# Fitting a helical minibinder to a helical surface

How does a binder cover exposed hydrocarbon side chains while also suiting the polar and charged groups beside them? That is the problem posed by this site on a dinitrogenase iron-molybdenum cofactor biosynthesis domain-containing protein.

Target sequence: MKIAVSATGQNKESILDRRFGRCDYFLIFDTENGEVKAIGNNGVLSGGGAGIAAASQVIEENAEAIITGNLGPNAFELIEKAGIKSYSCVELPAFKAVEMLKENQLTEINTSGNAHNGMK

Starting minibinder, 73 residues: MSRILRRLIRELREDFEFFVQTMSDAADVARNPGGRSPEEVRDFVEYQPFLALIVLKIMAIKIRKAREEMARQ

Folding the sequences together gives this model.
């Protein structure tokens, strides 16, 4: 199972970044073999496009789950369409967020509308 | 028709409808900006086609996965 974590750095101990589209790195954890891969967030669009670019990268990595803090509406739609489940987590080391997901301790992000009162 | 194929067709239809709506939304904002600044309109109109292209990529991934699933049967 491949799990993508939005992170502040390249190491599995790097702190989770709650901003999906604006994080510096995505850490791809492969729970089958224990490997961790870091990819830089190559957001090529300013403003609202960063979340879309980020979603495209994670989808290309064949992630089956995403751990982050918040998703914009367009990023959420793409991730949902790709069949990827997303989870919200507090800021802590990325490998701990993966452990929490395996123990069913994270809240699934079910709609982009969970923060819809905050227009962005 | 197999269950895999029926699911694929349904999902592709939904994704195509989303693609069309996304392009239409860009055209609508270009015609009727509302309270948006010219820069905000430009940003919206630029990223909607990018979003639409990613949806086409997702459709291709679903086709590949469905072919693989059917090959296992």
């Amino acid at each position: 199972m491949k799990i993508a974590v939005s992170a502040t750095g390249q190491n599995k101990e790097s702190i989770l970044d709650r901003r999906f589209g604006r994080c510096d790195y995505f850490l791809i954890f492969d729970t089958e073999n224990g490997e961790v891969k870091a990819i830089g967030n190559n957001g090529v669009l300013s403003g609202g496009g960063a979340g879309i670019a980020a979603a495209s990268q994670v989808i290309e990595e064949n992630a089956e789950a995403i751990i982050t803090g918040n998703l914009g509406p367009n990023a959420f739609e793409l991730i949902e369409k790709a069949g990827i489940k997303s989870y919200s987590c507090v800021e802590l080391p990325a490998f701990k967020a993966v452990e929490m997901l395996k123990e069913n301790q994270l809240t699934e992000i079910n709609t982009s509308g969970n923060a819809h009162n905050g227009m962005k | 028709m197999s269950r895999i194929l029926r699911r694929l067709i349904r999902e592709l239809r939904e994704d195509f409808e989303f693609f069309v709506q996304t392009m239409s939304d860009a055209a609508d904002v270009a015609r009727n900006p509302g309270g948006r600044s010219p820069e905000e309109v430009r940003d919206f109109v630029e990223y909607q086609p990018f979003l639409a292209l990613i949806v086409l990529k997702i459709m291709a991934i679903k086709i590949r996965k469905a072919r693989e699933e059917m090959a296992r049967q």

All structures and binding effects here are computed, not measured, and rest on a prediction model's assessment of the interface.

At the start, the binder's second helix lies across target I52, S56 and L78, while its first helix reaches target E77 and K81. Each round makes one mutation in the parent, the best design so far.

## The rim of the site

What does Y47Q do where the binder's tyrosine rests against target G49? It is predicted to improve binding, and the variant becomes the parent. Q47 lies against target I52, while binder F50 loses contact with target L45. A slimmer, flexible side chain may fit this edge more easily than a ring.

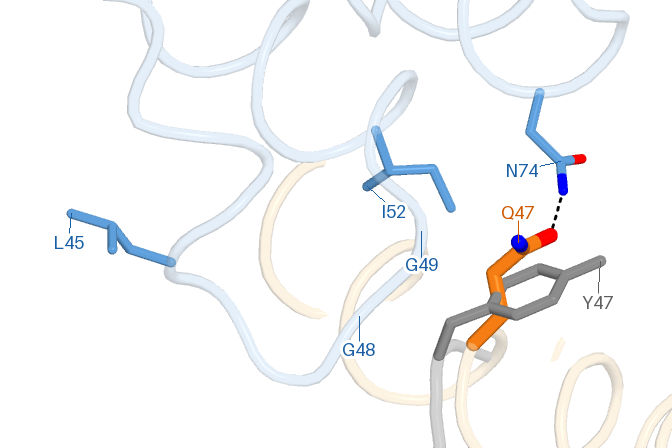
Y47Q near target G49 and I52, with the old side chain gray, the new one orange and target residues blue. These views use one predicted model apiece and draw its polar contacts as dashes; the text goes by what most predictions agree on, which may be fewer bonds.

How does F18I fare, given that the binder's phenylalanine leans on target E77 and K81? Predicted affinity decreases sharply. The model cannot place the binder with confidence, so there are no new contacts to read. A broad ring probably covers the hydrocarbon stems of those charged residues better than isoleucine can.

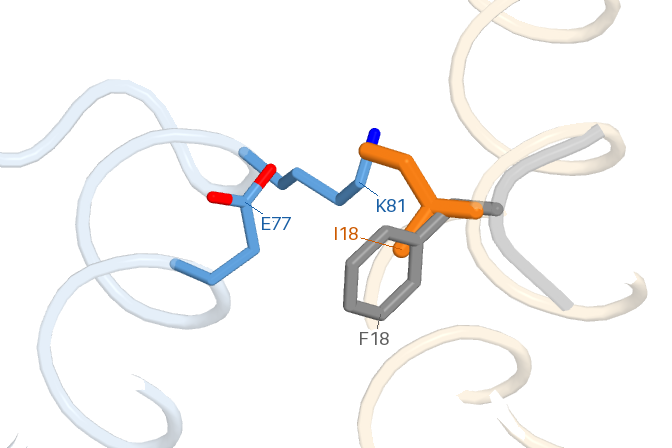
F18I, laid onto the parent's pose, beside target E77 and K81.

What happens when K57Q removes the binder's salt bridge to target E60? Predicted binding is about the same, and the parent keeps lysine. Q57 only grazes target S56 and E60, which suggests that the charge pair adds little.

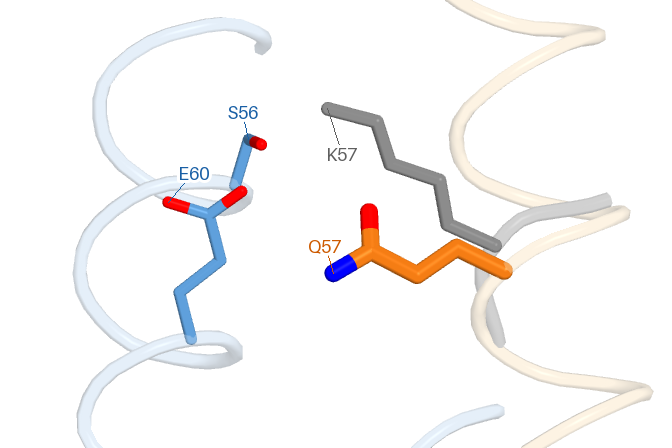
K57Q with target S56 and E60.

## The hydrophobic patch and its borders

What follows from L51P, which replaces a binder leucine nestled against target I52 and L78? By the model, the variant is far less likely to bind, and no reliable arrangement emerges. Proline lacks the backbone NH needed for helical hydrogen bonding, so it may distort the helix as well as remove nonpolar contact.

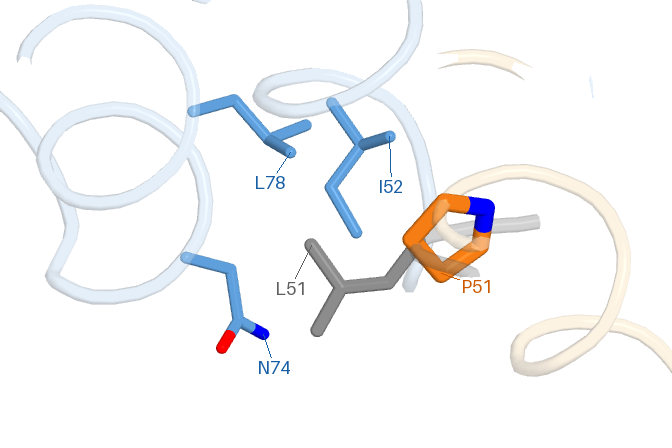
L51P among target I52, N74 and L78.

And F18G, which removes the binder side chain lying over target E77 and K81? It comes out far behind in the prediction, with the binder's position uncertain. Glycine offers no side chain and tends to loosen helices. Since isoleucine also fails here, the ring itself probably matters.

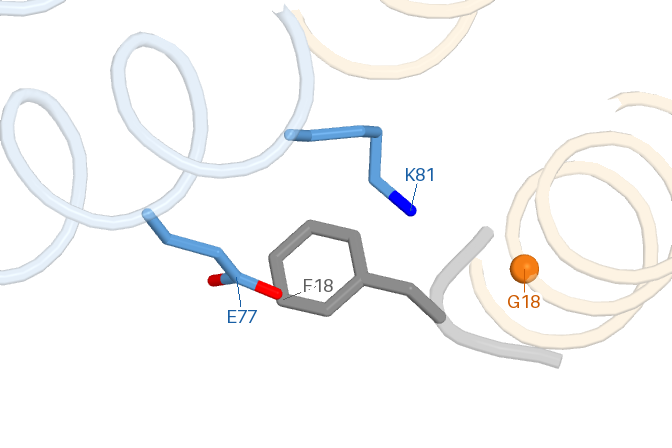
F18G opposite target E77 and K81.

Binder I58 sits among target I59, L78, K81 and A82, so what does I58Y do? The variant is predicted to bind much more weakly, and the model finds no convincing complex. Tyrosine is plausibly too bulky for this hollow.

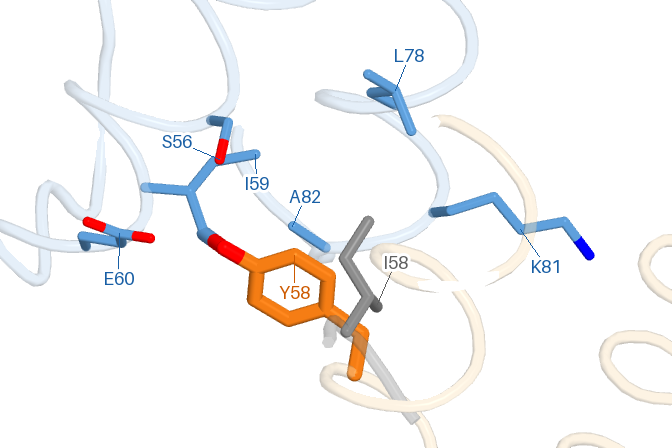
I58Y with target I59, L78, K81 and A82.

What about K65R, at a binder position with no lasting target contact? Predicted affinity is essentially unchanged, so lysine stays. The arginine forms a hydrogen bond to the backbone of target A82, but the gain may be offset by the cost of pinning down a flexible side chain.

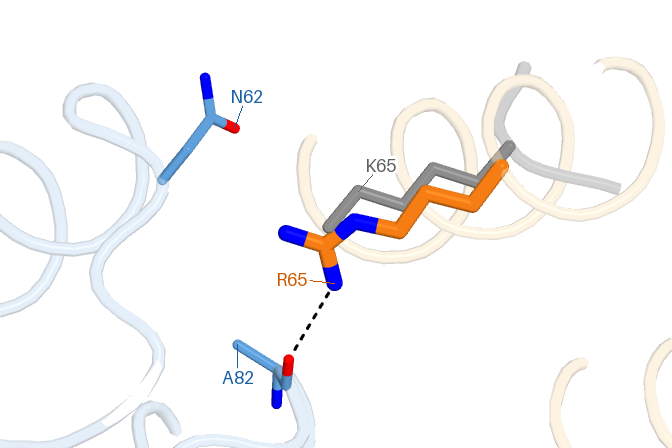
K65R near target N62 and A82.

How does I58N play out in the hollow where the binder's isoleucine meets target I59, L78, K81 and A82? It is predicted to impair binding severely, leaving no dependable placement. Burying an amide against hydrocarbon is costly. Together with the tyrosine result, this suggests that both shape and nonpolar character count here.

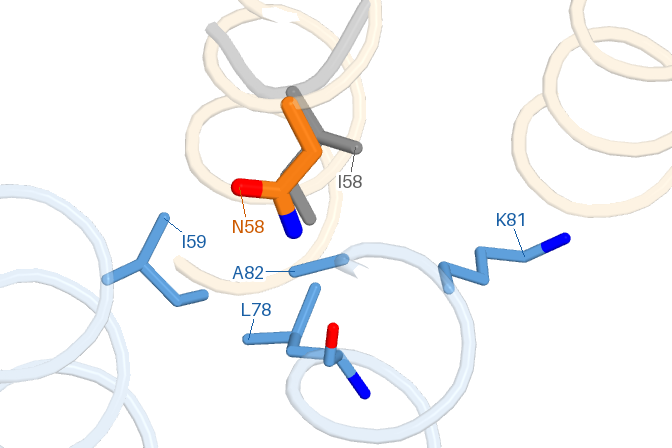
I58N, superimposed on the parent's pose, among target I59, L78, K81 and A82.

## The binder's periphery

What does K65I change, when the binder's lysine has no steady partner on the target? Predicted affinity decreases. Isoleucine has no steady partner either, so contacts do not explain the loss. This position may prefer a charged, well-hydrated side chain such as lysine or arginine.

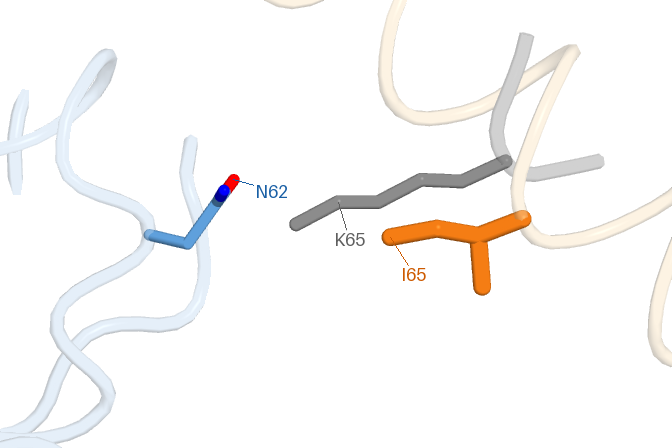
K65I beside target N62.

What comes of P38K, which replaces a proline early in the binder's second helix, clear of the target? The variant comes out level in the prediction and is not kept. The lysine also stays out of contact, which probably accounts for the indifference.

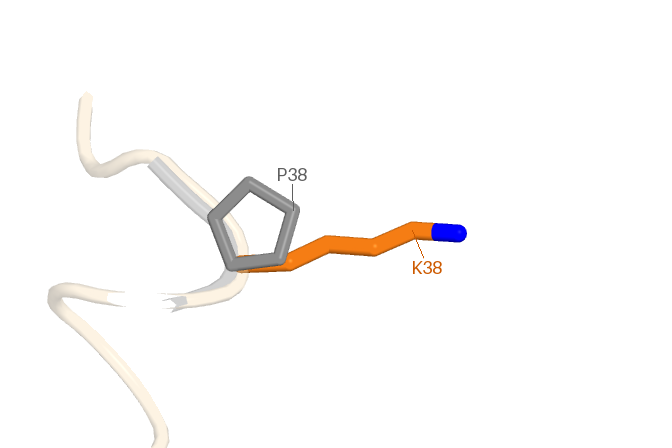
P38K, with the parent laid onto the new pose and no target residue close enough to draw.

## Along the face of the second helix

Binder I54 touches target I52, S56 and L78, so how does I54R fare? By the model, this variant is less likely to bind. R54 gains a hydrogen bond to target S56 and a salt bridge to E60, and still touches L78 but not I52. Binder V55 now meets target K81, while binder I58 loses target I59. The polar bonds may not repay crowding a long, charged side chain into the patch.

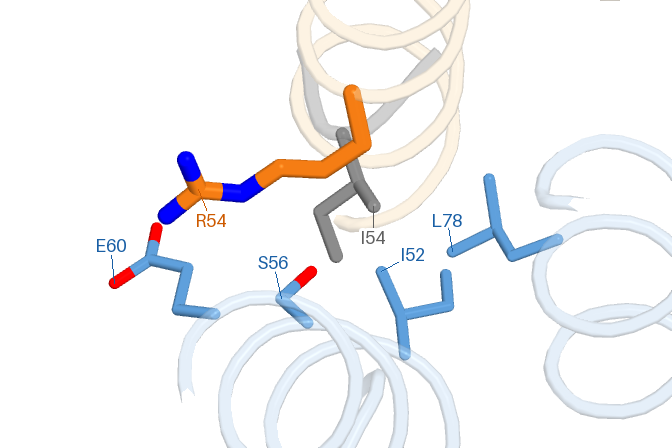
I54R with target I52, S56, E60 and L78.

What if I54V instead shortens that same isoleucine, next to target I52, S56 and L78, by one carbon? Predicted affinity increases greatly, making this the new parent. V54 keeps target S56 and L78 and gives up I52. The contacts alone do not explain the gain, but a smaller nonpolar group may let the helices settle together.

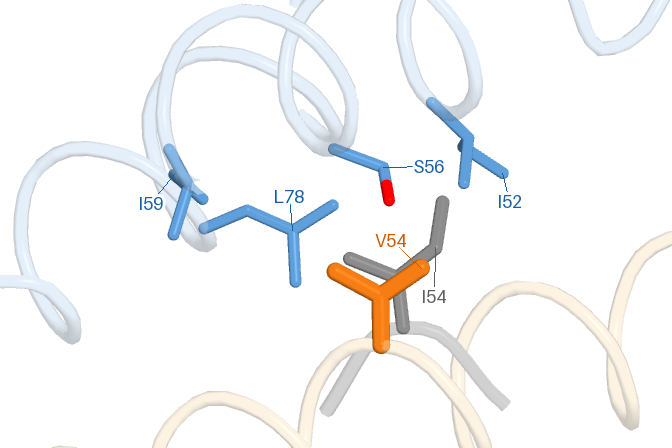
I54V amid target I52, S56, I59 and L78.

What does F50V do where the binder's ring covers target I52 and A53? Predicted binding hardly moves, and phenylalanine stays. Valine merely brushes target I52, so the ring's contacts appear dispensable.

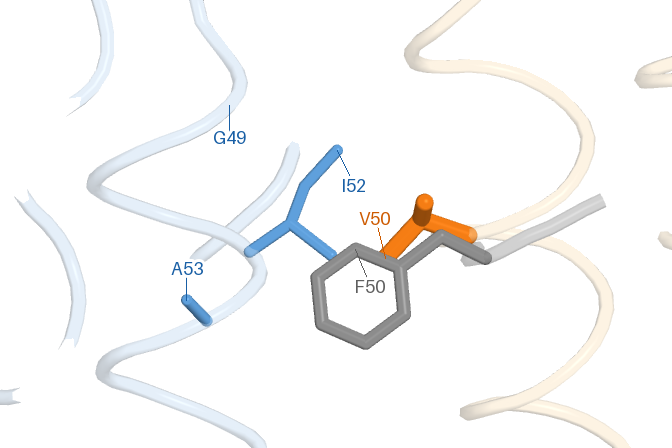
F50V near target G49, I52 and A53.

How does K57Q behave in the present parent, where the lysine still pairs with target E60? The variant is predicted to bind more tightly and is carried forward. Q57 forms hydrogen bonds to target E60 and to both the side chain and backbone of S56. Only I54V separates this parent from the one in which K57Q makes no difference, so valine, about one helical turn away, may let the shorter glutamine reach its partners.

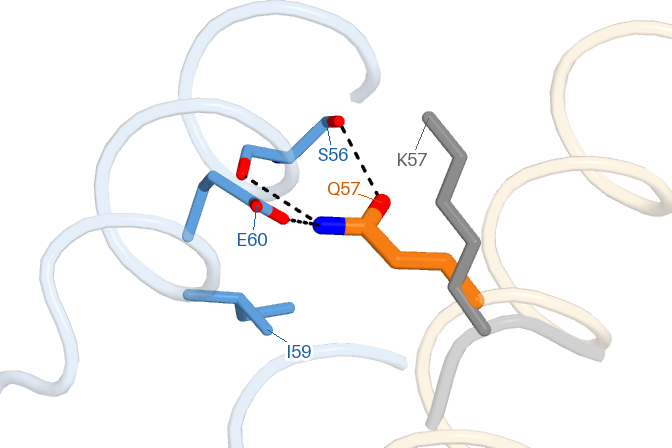
K57Q alongside target S56, I59 and E60.

What results when F50Q puts an amide in place of the binder's ring over target I52 and A53? Predicted affinity holds about steady, and the parent is unchanged. Q50 retains contact with target I52, while binder Q47 now touches target G48 and hydrogen-bonds to its backbone. As with valine, the position seems tolerant.

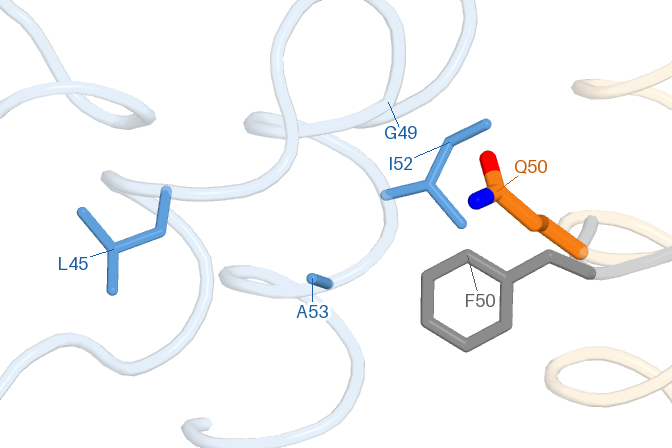
F50Q with target L45, G49, I52 and A53.

What about V55M, at a binder valine that only skims target L78? It is predicted to impair binding greatly, so valine stays. Methionine reaches target K81, a contact that does not itself explain the loss. The longer side chain might disturb that lysine, which binder D15, F18, I58 and K62 all engage.

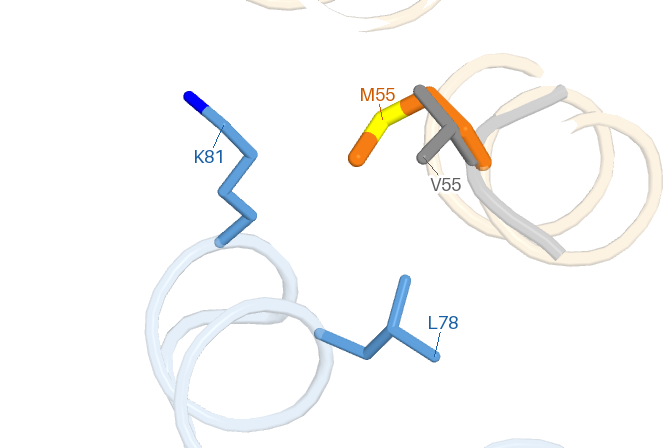
V55M beside target L78 and K81.

## The whole interface

The best design in the series carries Y47Q+I54V+K57Q. It comes out far ahead of the start in the prediction, with a confidently modelled interface.

Final sequence: MSRILRRLIRELREDFEFFVQTMSDAADVARNPGGRSPEEVRDFVEQQPFLALVVLQIMAIKIRKAREEMARQ

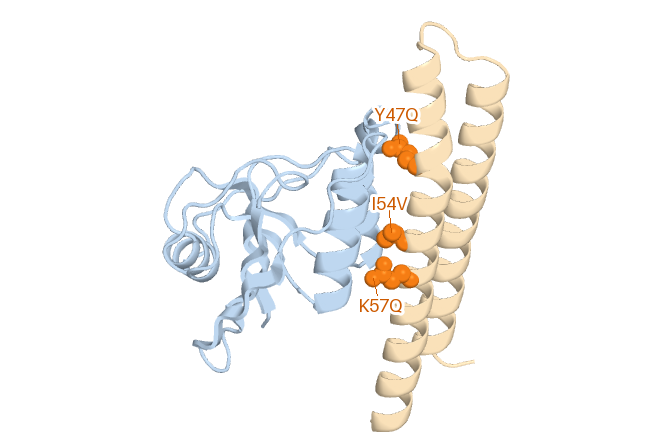
The final complex, with the target pale blue, the binder pale orange and side chains that differ from the start as orange spheres.

The predictions favor a nonpolar strip on the binder, centered on target L78: leucine at 51, a small valine at 54 and isoleucine at 58. Beside it, they favor phenylalanine at binder position 18, covering target E77 and K81. Target K81 also forms a salt bridge with binder D15 and a backbone hydrogen bond with binder K62, though no round tests either.

At the rim, the model prefers glutamine at binder position 47 and, once V54 is present, at 57. Position 50 accepts phenylalanine, valine or glutamine, 38 accepts proline or lysine, and 65 does better with lysine or arginine than with isoleucine.

The binder mutations to avoid, by these predictions, are loss of the ring at 18, proline at 51, arginine at 54, methionine at 55, and a bulky or polar residue at 58. Side chains that fit the available space appear to matter more than added contacts.